Engineer: Which surface does the nanobody cover on our target, a bulb-type lectin domain-containing protein from Streptomyces?

The target sequence is: MTSKPKGKLMRTLMVGAAVLASLTLTTSAHAAAGSDHLNAGEALYPGQSISNETASGLTTLTMQDNGDLVLQASDGRVCWHSNTTTGFYAIYQSDDNFVVYDQGNHPVWASGTQGDGGDTTNVNMYGQVWVGEDEITGGYCVQ

The starting nanobody is: QVQLQESGGGLVQAGGSLRLSCAASGNISRSRTMGWYRQAPGKEREFVAAISYSGSTNYADSVKGRFTISRDNAKNTVYLQMNSLKPEDTAVYYCASLSDQYWGQGTQVTVSS

Computed backbone of the complex, before any changes:
Amino acid sequence: MTSKPKGKLMRTLMVGAAVLASLTLTTSAHAAAGSDHLNAGEALYPGQSISNETASGLTTLTMQDNGDLVLQASDGRVCWHSNTTTGFYAIYQSDDNFVVYDQGNHPVWASGTQGDGGDTTNVNMYGQVWVGEDEITGGYCVQ
Amino acid sequence: QVQLQESGGGLVQAGGSLRLSCAASGNISRSRTMGWYRQAPGKEREFVAAISYSGSTNYADSVKGRFTISRDNAKNTVYLQMNSLKPEDTAVYYCASLSDQYWGQGTQVTVSS
Repeated sequence: MTSKPKGKLMRTLMVGAAVLASLTLTTSAHAAAGSDHLNAGEALYPGQSISNETASGLTTLTMQDNGDLVLQASDGRVCWHSNTTTGFYAIYQSDDNFVVYDQGNHPVWASGTQGDGGDTTNVNMYGQVWVGEDEITGGYCVQ
Repeated sequence: QVQLQESGGGLVQAGGSLRLSCAASGNISRSRTMGWYRQAPGKEREFVAAISYSGSTNYADSVKGRFTISRDNAKNTVYLQMNSLKPEDTAVYYCASLSDQYWGQGTQVTVSS
């Protein structure tokens, strides 16, 4: 358990520390996003994710420790994945491409969206991943 | 165009410290994630550390607790403080803008036993 507050941490709900709300909002530094999006230049490292609340619960895009970038519905069902085994971090680049790199910084997957425009990579409330103005997951990642 | 220039490398005895600097010039985005990589002779290049514009850091397991990445956004400079150096840390160290995939020329670090 834990404590609550969605967004971040899920693991997480009712902890006593009469935590000042502003204090808890400022401690999201350990998650690359901890929100529903990455801005240009932001990345997901192993174990980090972005997520959004959908009608069926939280849908989450995670850079997993096993090297795969994976979109999952709230029940754990895998809706989409990069199908990579050596990925280390996923980054939304300033050229609008969303790319998974290995530890040697070789690209192992890319959205191929460079130059198509937009400001974020995000998970929306319908469980879709958008890279800039391109939807890349092909469906609704809800239960 | 972005140019990245590393400095601060050199020869140091095991257990010693060095501080690498990476000065960035040109059209650098303030949202840029910067990193350090290294390559030893005969080995693949490997991740060392990265820092986001806001200061969030990530480290390779082999350097955690010994190396600290930091940045000074006003000077467009990224630093790598390397403590408790081991001969296995001997490598060419490269600064990189991971957001754009620009790379410096590298600076040699040699740790003698």

Analyst: It covers a patch of strands and loops, with the target's aromatic Tyr45, Phe88, Tyr89 and Tyr101 offering packing surfaces, and its Gly41, Ser94 and Asn105 offering hydrogen bonds. The binder uses its CDR loops and several framework residues. Every structure and change in binding here comes from computation, not measurement. Numbering is sequential along each chain, and each trial builds on, and is compared with, the running best.

Engineer: Could S99A, in CDR3, boost the binder's predicted affinity?

Analyst: No, it is predicted to reduce binding. The binder's Ser99 makes a backbone-to-backbone hydrogen bond with the target's Ser94, and the alanine variant has no reliable pose. Alanine could make that same bond, so the contact alone doesn't explain the loss.

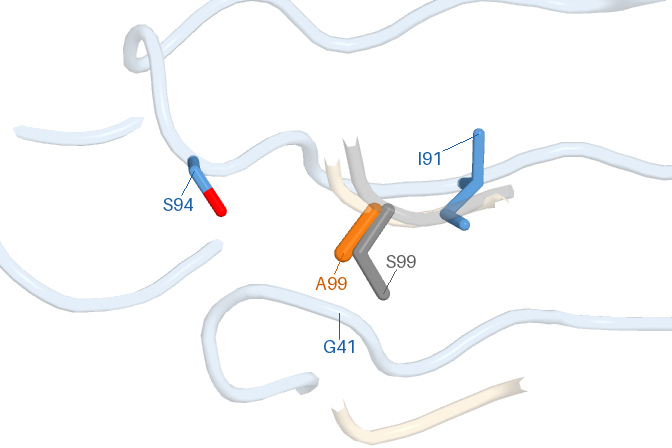
S99A near the target's Gly41, Ile91 and Ser94, with the old side chain gray, the new one orange and target residues blue. Only one of the repeated predictions is pictured each time, with dashes for its possible hydrogen bonds; the discussion ignores those that don't recur across predictions.

Engineer: Does binding survive D100N intact?

Analyst: No, it is predicted to weaken sharply. The binder's Asp100, in CDR3, hydrogen-bonds to the target's Ser94, while the asparagine variant can't be placed with confidence. The two side chains are nearly the same shape, which suggests that the carboxylate itself matters.

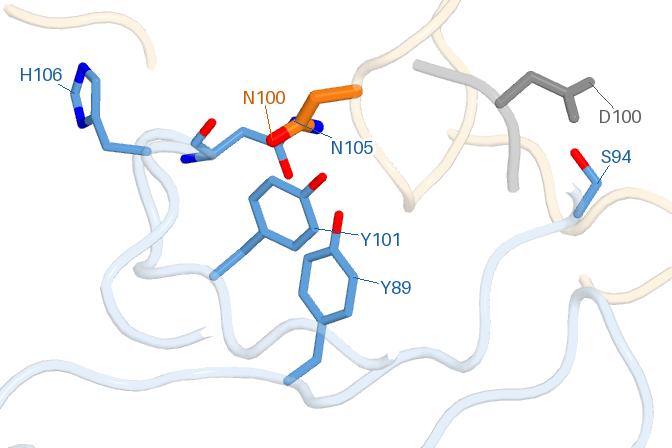
D100N overlaid on the earlier pose, near the target's Ser94, Tyr101 and Asn105.

Engineer: I'm tempted to drop the combination of N58V, L98M and D100V. Would that mean missing a better binder?

Analyst: No, drop it; predicted binding declines steeply. The binder's Asn58, in CDR2, rests against the target's Tyr45, and its Leu98, in CDR3, grazes Tyr89 and nearby residues. The variant has no dependable pose. Losing the Asp100 carboxylate may be enough, but the replacements can't be separated.

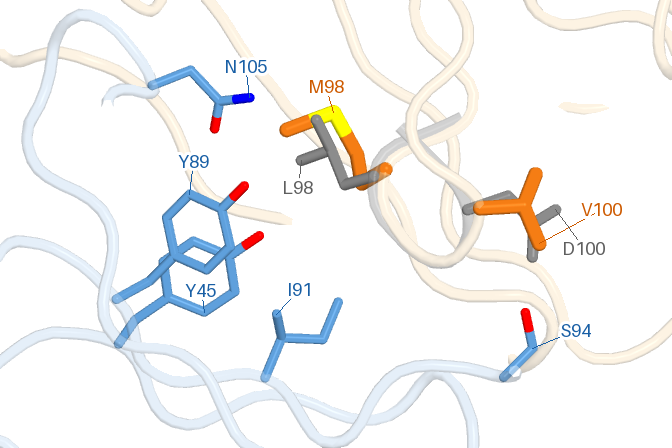
L98M and D100V overlaid on the earlier pose, near the target's Tyr45, Tyr89 and Ser94.

Engineer: Is the variant with R30S and Y53W expected to keep, gain or lose binding?

Analyst: It is expected to gain binding, and becomes the running best. Neither position, in CDR1 and CDR2 respectively, holds a steady target contact before or after. Elsewhere, the binder's Phe47 and Ala50 now pack against the target's Tyr45. The benefit may be an indirect shift in fit, and neither replacement can take sole credit.

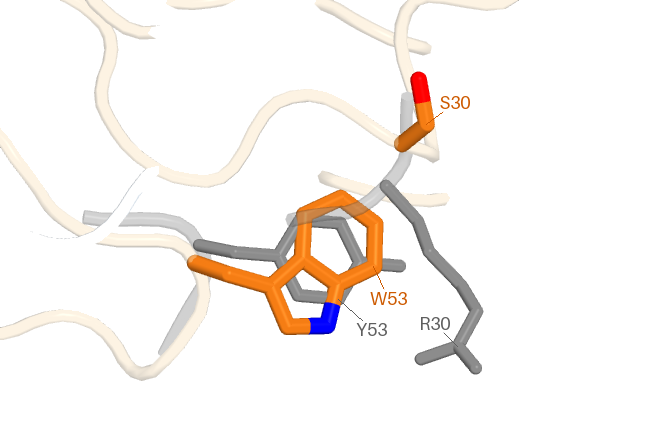
R30S and Y53W, with no target residue close enough to draw.

Engineer: Could Q101S strengthen predicted binding?

Analyst: No, computed binding falls greatly. The binder's Gln101, in CDR3, lies against the target's Tyr101 and hydrogen-bonds to its Asn105. The serine variant yields no trustworthy pose. Serine is still polar, but probably too short to do both jobs.

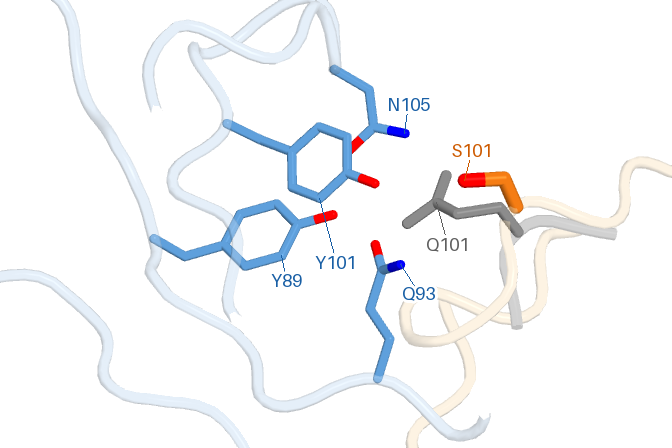
Q101S overlaid on the earlier pose, near the target's Tyr89, Tyr101 and Asn105.

Engineer: Does binding hold up under S99R?

Analyst: No, the prediction is much weaker binding. In the running best, the binder's Ser99 nestles against the target's Gly41 and hydrogen-bonds to its backbone, besides the backbone bond to Ser94. No convincing pose emerges with arginine, whose long, charged side chain may not fit so close to the target's main chain.

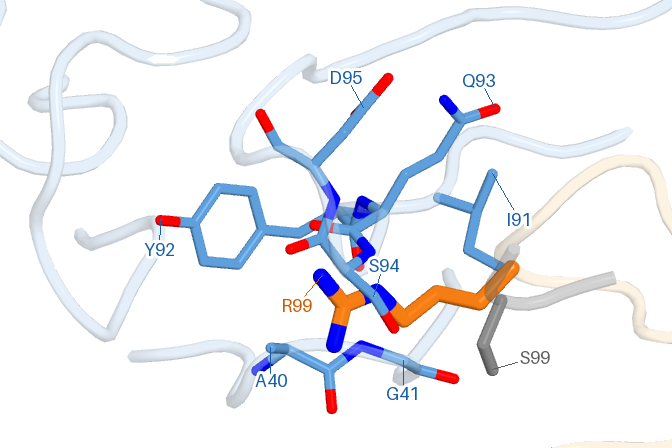
S99R overlaid on the earlier pose, near the target's Gly41, Ile91 and Ser94.

Engineer: If we set D100K aside, would we miss a better binder?

Analyst: No, its predicted binding falls a long way. The binder's Asp100 only brushes the target's Ser94 in the running best, yet the lysine variant has no reliable pose. So light a contact explains little. Together with D100N, this hints that the negative charge matters, perhaps in shaping CDR3.

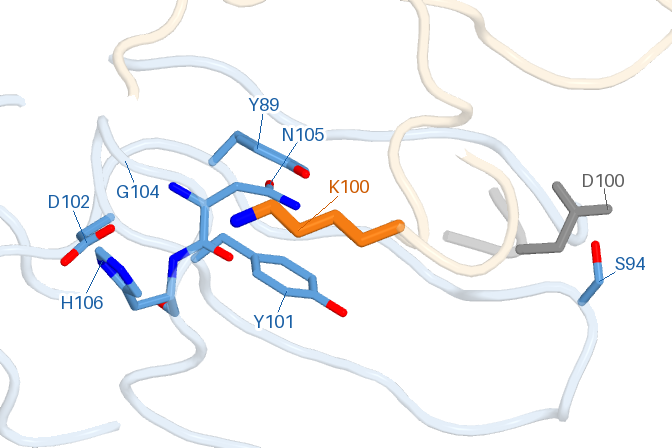
D100K overlaid on the earlier pose, near the target's Ser94, Asp102 and His106.

Engineer: Should A50Y with L98K keep, gain or lose binding?

Analyst: The pair is predicted to lose a great deal of binding. The binder's Ala50, in CDR2, sits against the target's Tyr45, and its Leu98 against Tyr89. The variant can't be positioned confidently. Tyrosine may crowd a space suited to a methyl group, or lysine may bring charge into a nonpolar contact, or both.

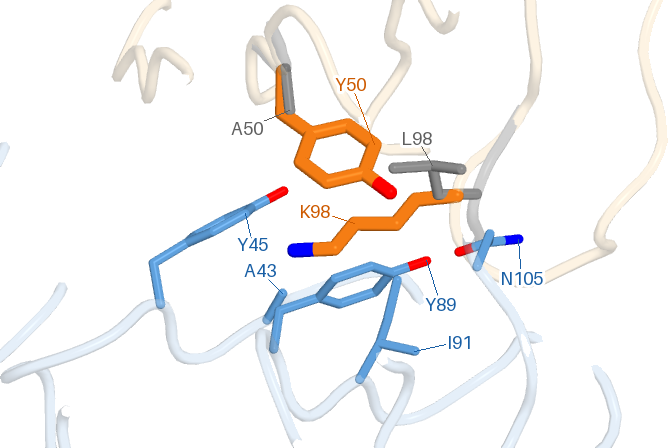
A50Y and L98K overlaid on the earlier pose, near the target's Tyr45, Tyr89 and Ile91.

Engineer: Could S56T, in CDR2, raise the computed affinity?

Analyst: No, it is predicted to lower it. The binder's Ser56 has no stable target contact, and threonine just grazes the target's His30. The binder's Asn58 even gains a hydrogen bond to the target's Gln48, so the contacts don't account for the decline.

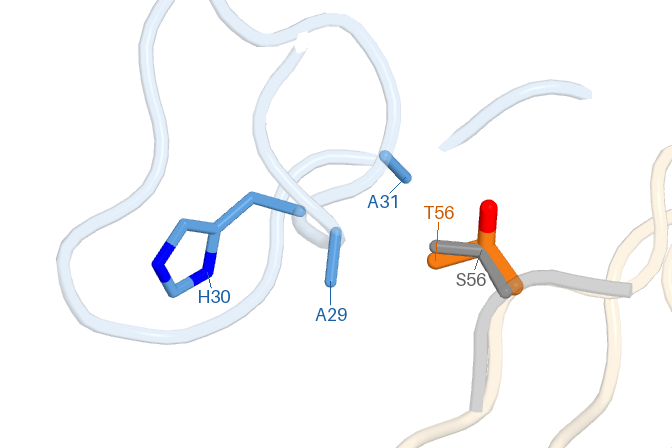
S56T near the target's Ala29, His30 and Ala31.

Engineer: Does binding come through T33L, L98D and S99T intact?

Analyst: No, it is expected to weaken severely, and no dependable pose remains. The binder's Thr33, in CDR1, and its Ser99 both hydrogen-bond to the target's Gly41 backbone, while its Leu98 contacts the Tyr89 ring. Leucine removes a hydroxyl, aspartate puts charge beside that ring, and threonine adds a branch. Any of these could contribute.

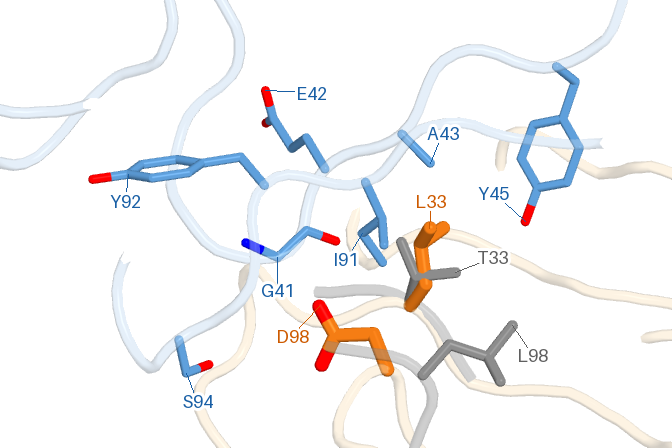
T33L and L98D overlaid on the earlier pose, near the target's Gly41, Tyr45 and Ile91.

Engineer: Suppose we drop S56I, N58A and S99A, made together. Would we miss a better binder?

Analyst: No, modelled binding declines sharply. The binder's Ile56 skims the target's Gln48, its Ala58 still meets Tyr45, and its Phe47 gains packing against Gln103. Ala99 keeps the backbone bond to the target's Ser94 but loses serine's packing and hydrogen bond at Gly41. That is a plausible cause, though this trial doesn't isolate it.

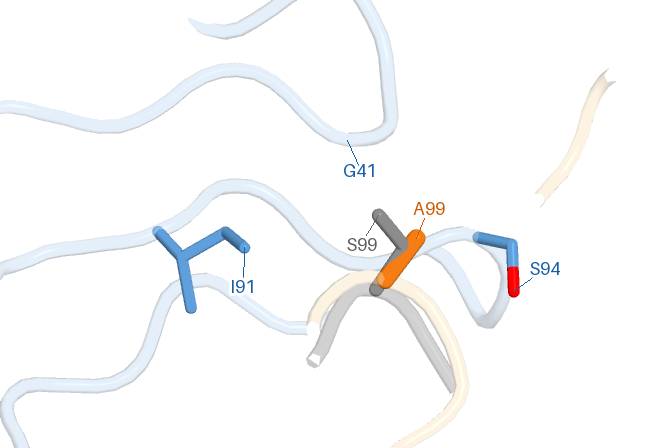
S99A near the target's Gly41, Ile91 and Ser94.

Engineer: Is N58V by itself expected to keep, gain or lose binding?

Analyst: It is predicted to gain binding, and is carried into the running best. Like asparagine, valine packs against the target's Tyr45, and a nonpolar side chain may suit that ring better. The backbone of the binder's Ser30 also gains a hydrogen bond to the target's Ser94. The earlier loss with N58V therefore probably came from its companions.

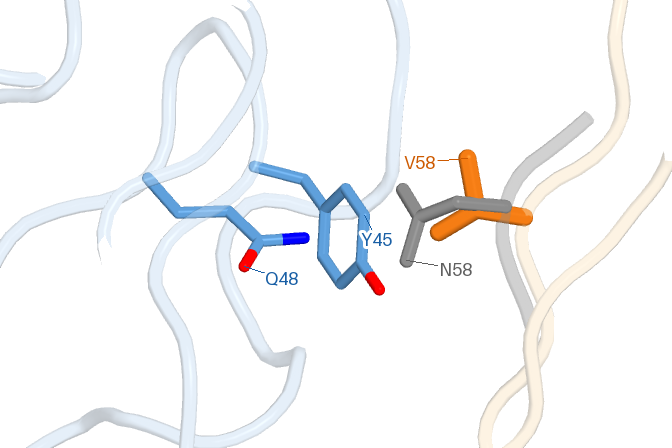
N58V near the target's Tyr45 and Gln48.

Engineer: Could S99A boost predicted affinity on this new background?

Analyst: No, it is expected to cut binding heavily. Alanine retains the backbone bond to the target's Ser94, but both contacts with Gly41 go. The binder's Ser30 also loses its bond to Ser94, and its Arg32 no longer rests on Gly41. The serine hydroxyl may thus help seat neighbouring CDR1 as well.

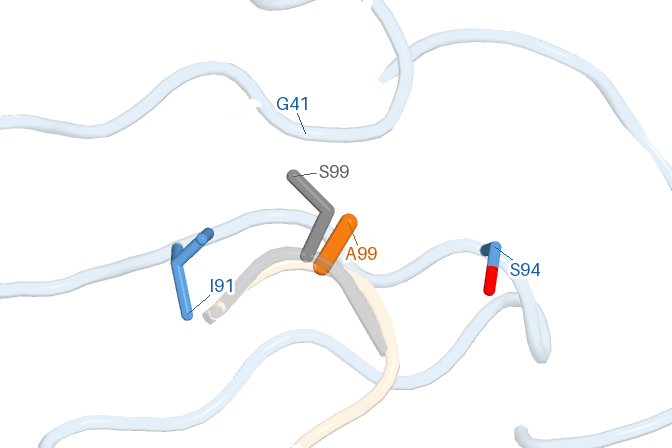
S99A beside the target's Gly41, Ile91 and Ser94.

Engineer: Does binding survive T33F with V58L?

Analyst: No, it is predicted to become far weaker. The binder's Thr33 hydrogen-bonds to the target's Gly41 backbone and its Val58 touches Tyr45, but the variant has no trustworthy pose. Leucine is a modest change, so I suspect the bulky phenylalanine, which lacks a hydroxyl. Neither is tested alone.

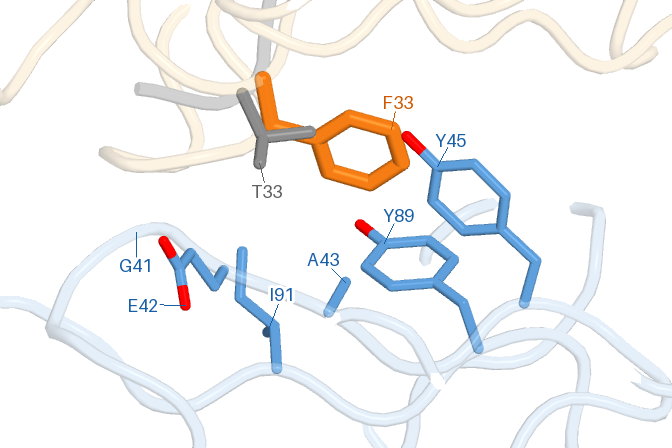
T33F near the target's Gly41, Ala43, Tyr45 and Tyr89.

Engineer: I'm tempted to leave out the variant with V58G, D100L and Q101M. Would that cost us a better binder?

Analyst: No, expected binding drops steeply, with no convincing pose. Glycine removes the side chain facing the target's Tyr45, and leucine can't make aspartate's hydrogen bond to Ser94. Methionine lacks the amide with which the binder's Gln101 now bonds to the target's Tyr89, Tyr101 and Asn105. All three may play a part.

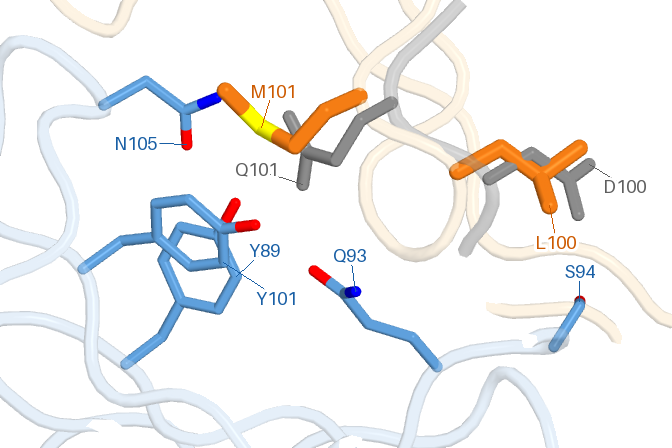
D100L and Q101M overlaid on the earlier pose, near the target's Tyr89, Ser94, Tyr101 and Asn105.

Engineer: Is S52D, in CDR2, expected to keep, gain or lose binding?

Analyst: It is expected to keep about the same binding, so the running best stands. Neither side chain steadily touches the target, which may be why the charge is tolerated. The binder's Arg32 gains packing against the target's Glu42, while its Ser30 loses the bond to Ser94.

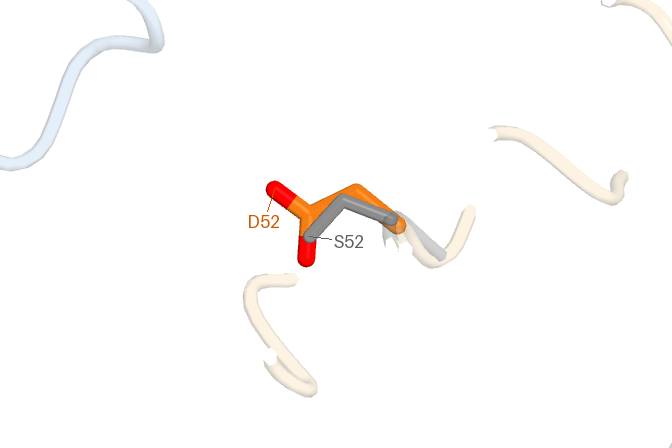
S52D, with no target residue close enough to draw.

Engineer: Could A50M with D100Q improve the modelled affinity?

Analyst: No, the pair is predicted to reduce binding greatly. The binder's Ala50 packs against the target's Tyr45 and its Asp100 bonds to Ser94, whereas the variant can't be placed reliably. Methionine may be too large, but glutamine also removes the negative charge, so the cause is unresolved.

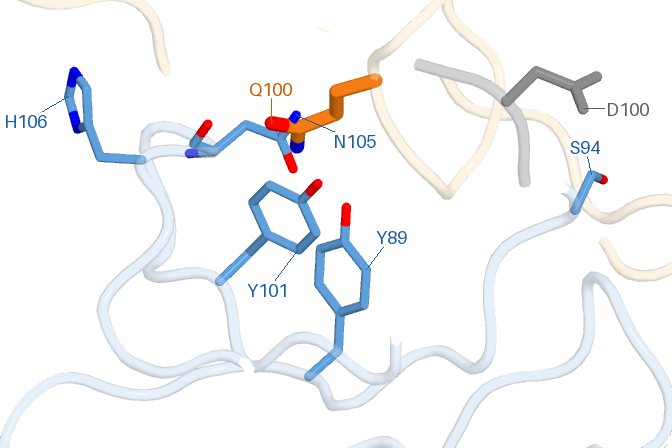
D100Q overlaid on the earlier pose, near the target's Ser94, Tyr101 and Asn105.

Engineer: Does binding survive S31L, R32G and V58Y intact?

Analyst: Yes, and it is predicted to improve, making this the running best. The binder's Tyr58 reaches the target's Tyr45, Pro46 and Phe88, where valine meets only Tyr45. In CDR1, position 31 stays out of steady contact, and Gly32 merely grazes the target's Gly41, giving up arginine's packing there and its bond to the Ala40 backbone. The binder's Ser30 loses its bond to Ser94, and its Ser99 loses its Gly41 contacts. The broader ring packing plausibly outweighs these losses, although no variant isolates V58Y.

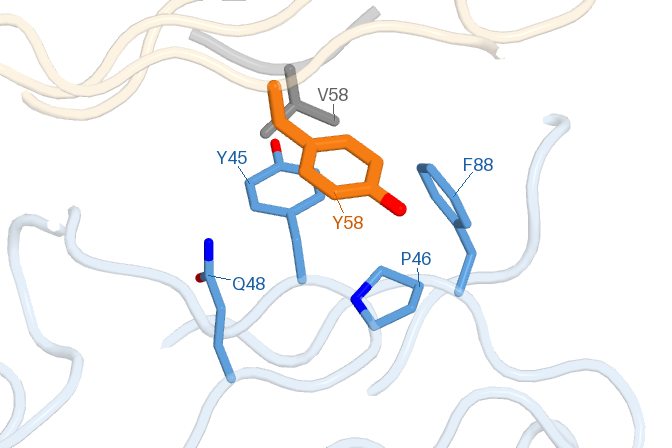
V58Y near the target's Tyr45, Pro46, Gln48 and Phe88.

Engineer: Which design is best overall?

Analyst: That one, which differs from the start by R30S, S31L, R32G, Y53W and N58Y. It has a confidently modelled interface and is predicted to bind far better than the start.

Its sequence is: QVQLQESGGGLVQAGGSLRLSCAASGNISSLGTMGWYRQAPGKEREFVAAISWSGSTYYADSVKGRFTISRDNAKNTVYLQMNSLKPEDTAVYYCASLSDQYWGQGTQVTVSS

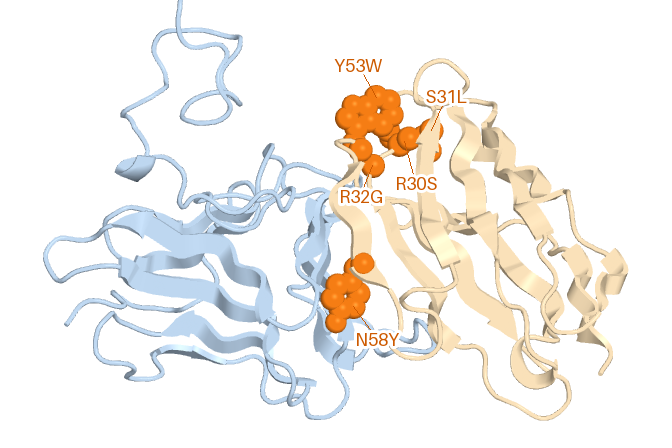
The whole final complex, with the target pale blue, the binder pale orange and side chains that differ from the start as orange spheres.

Engineer: So what does this target want from a binder?

Analyst: The predictions favor nonpolar packing around the target's Tyr45, Pro46 and Phe88. Valine beats asparagine at binder position 58, and the best design has tyrosine there, alongside Phe47 and a small Ala50. The binder's Leu98 covers the target's Tyr89.

They also favor keeping the polar anchors: the binder's Thr33 against the target's Gly41 backbone, Ser99 against Ser94, and Gln101 reaching Tyr89, Tyr101 and Asn105. Asp100 is worth retaining too, despite having no steady contact in the final model. The framework's Tyr37 and Trp103 meet the target's Asn105, and its Arg45 bonds to the Gly104 backbone, though none of these is varied.

The clearest things to avoid are replacing the binder's Ser99, neutralizing or reversing the charge at position 100, and shortening Gln101. Bulk at 33 or 50 and charge at 98 also look unfavorable, but only on evidence from combined replacements. There appears to be more freedom at binder positions 30 to 32, 52 and 53.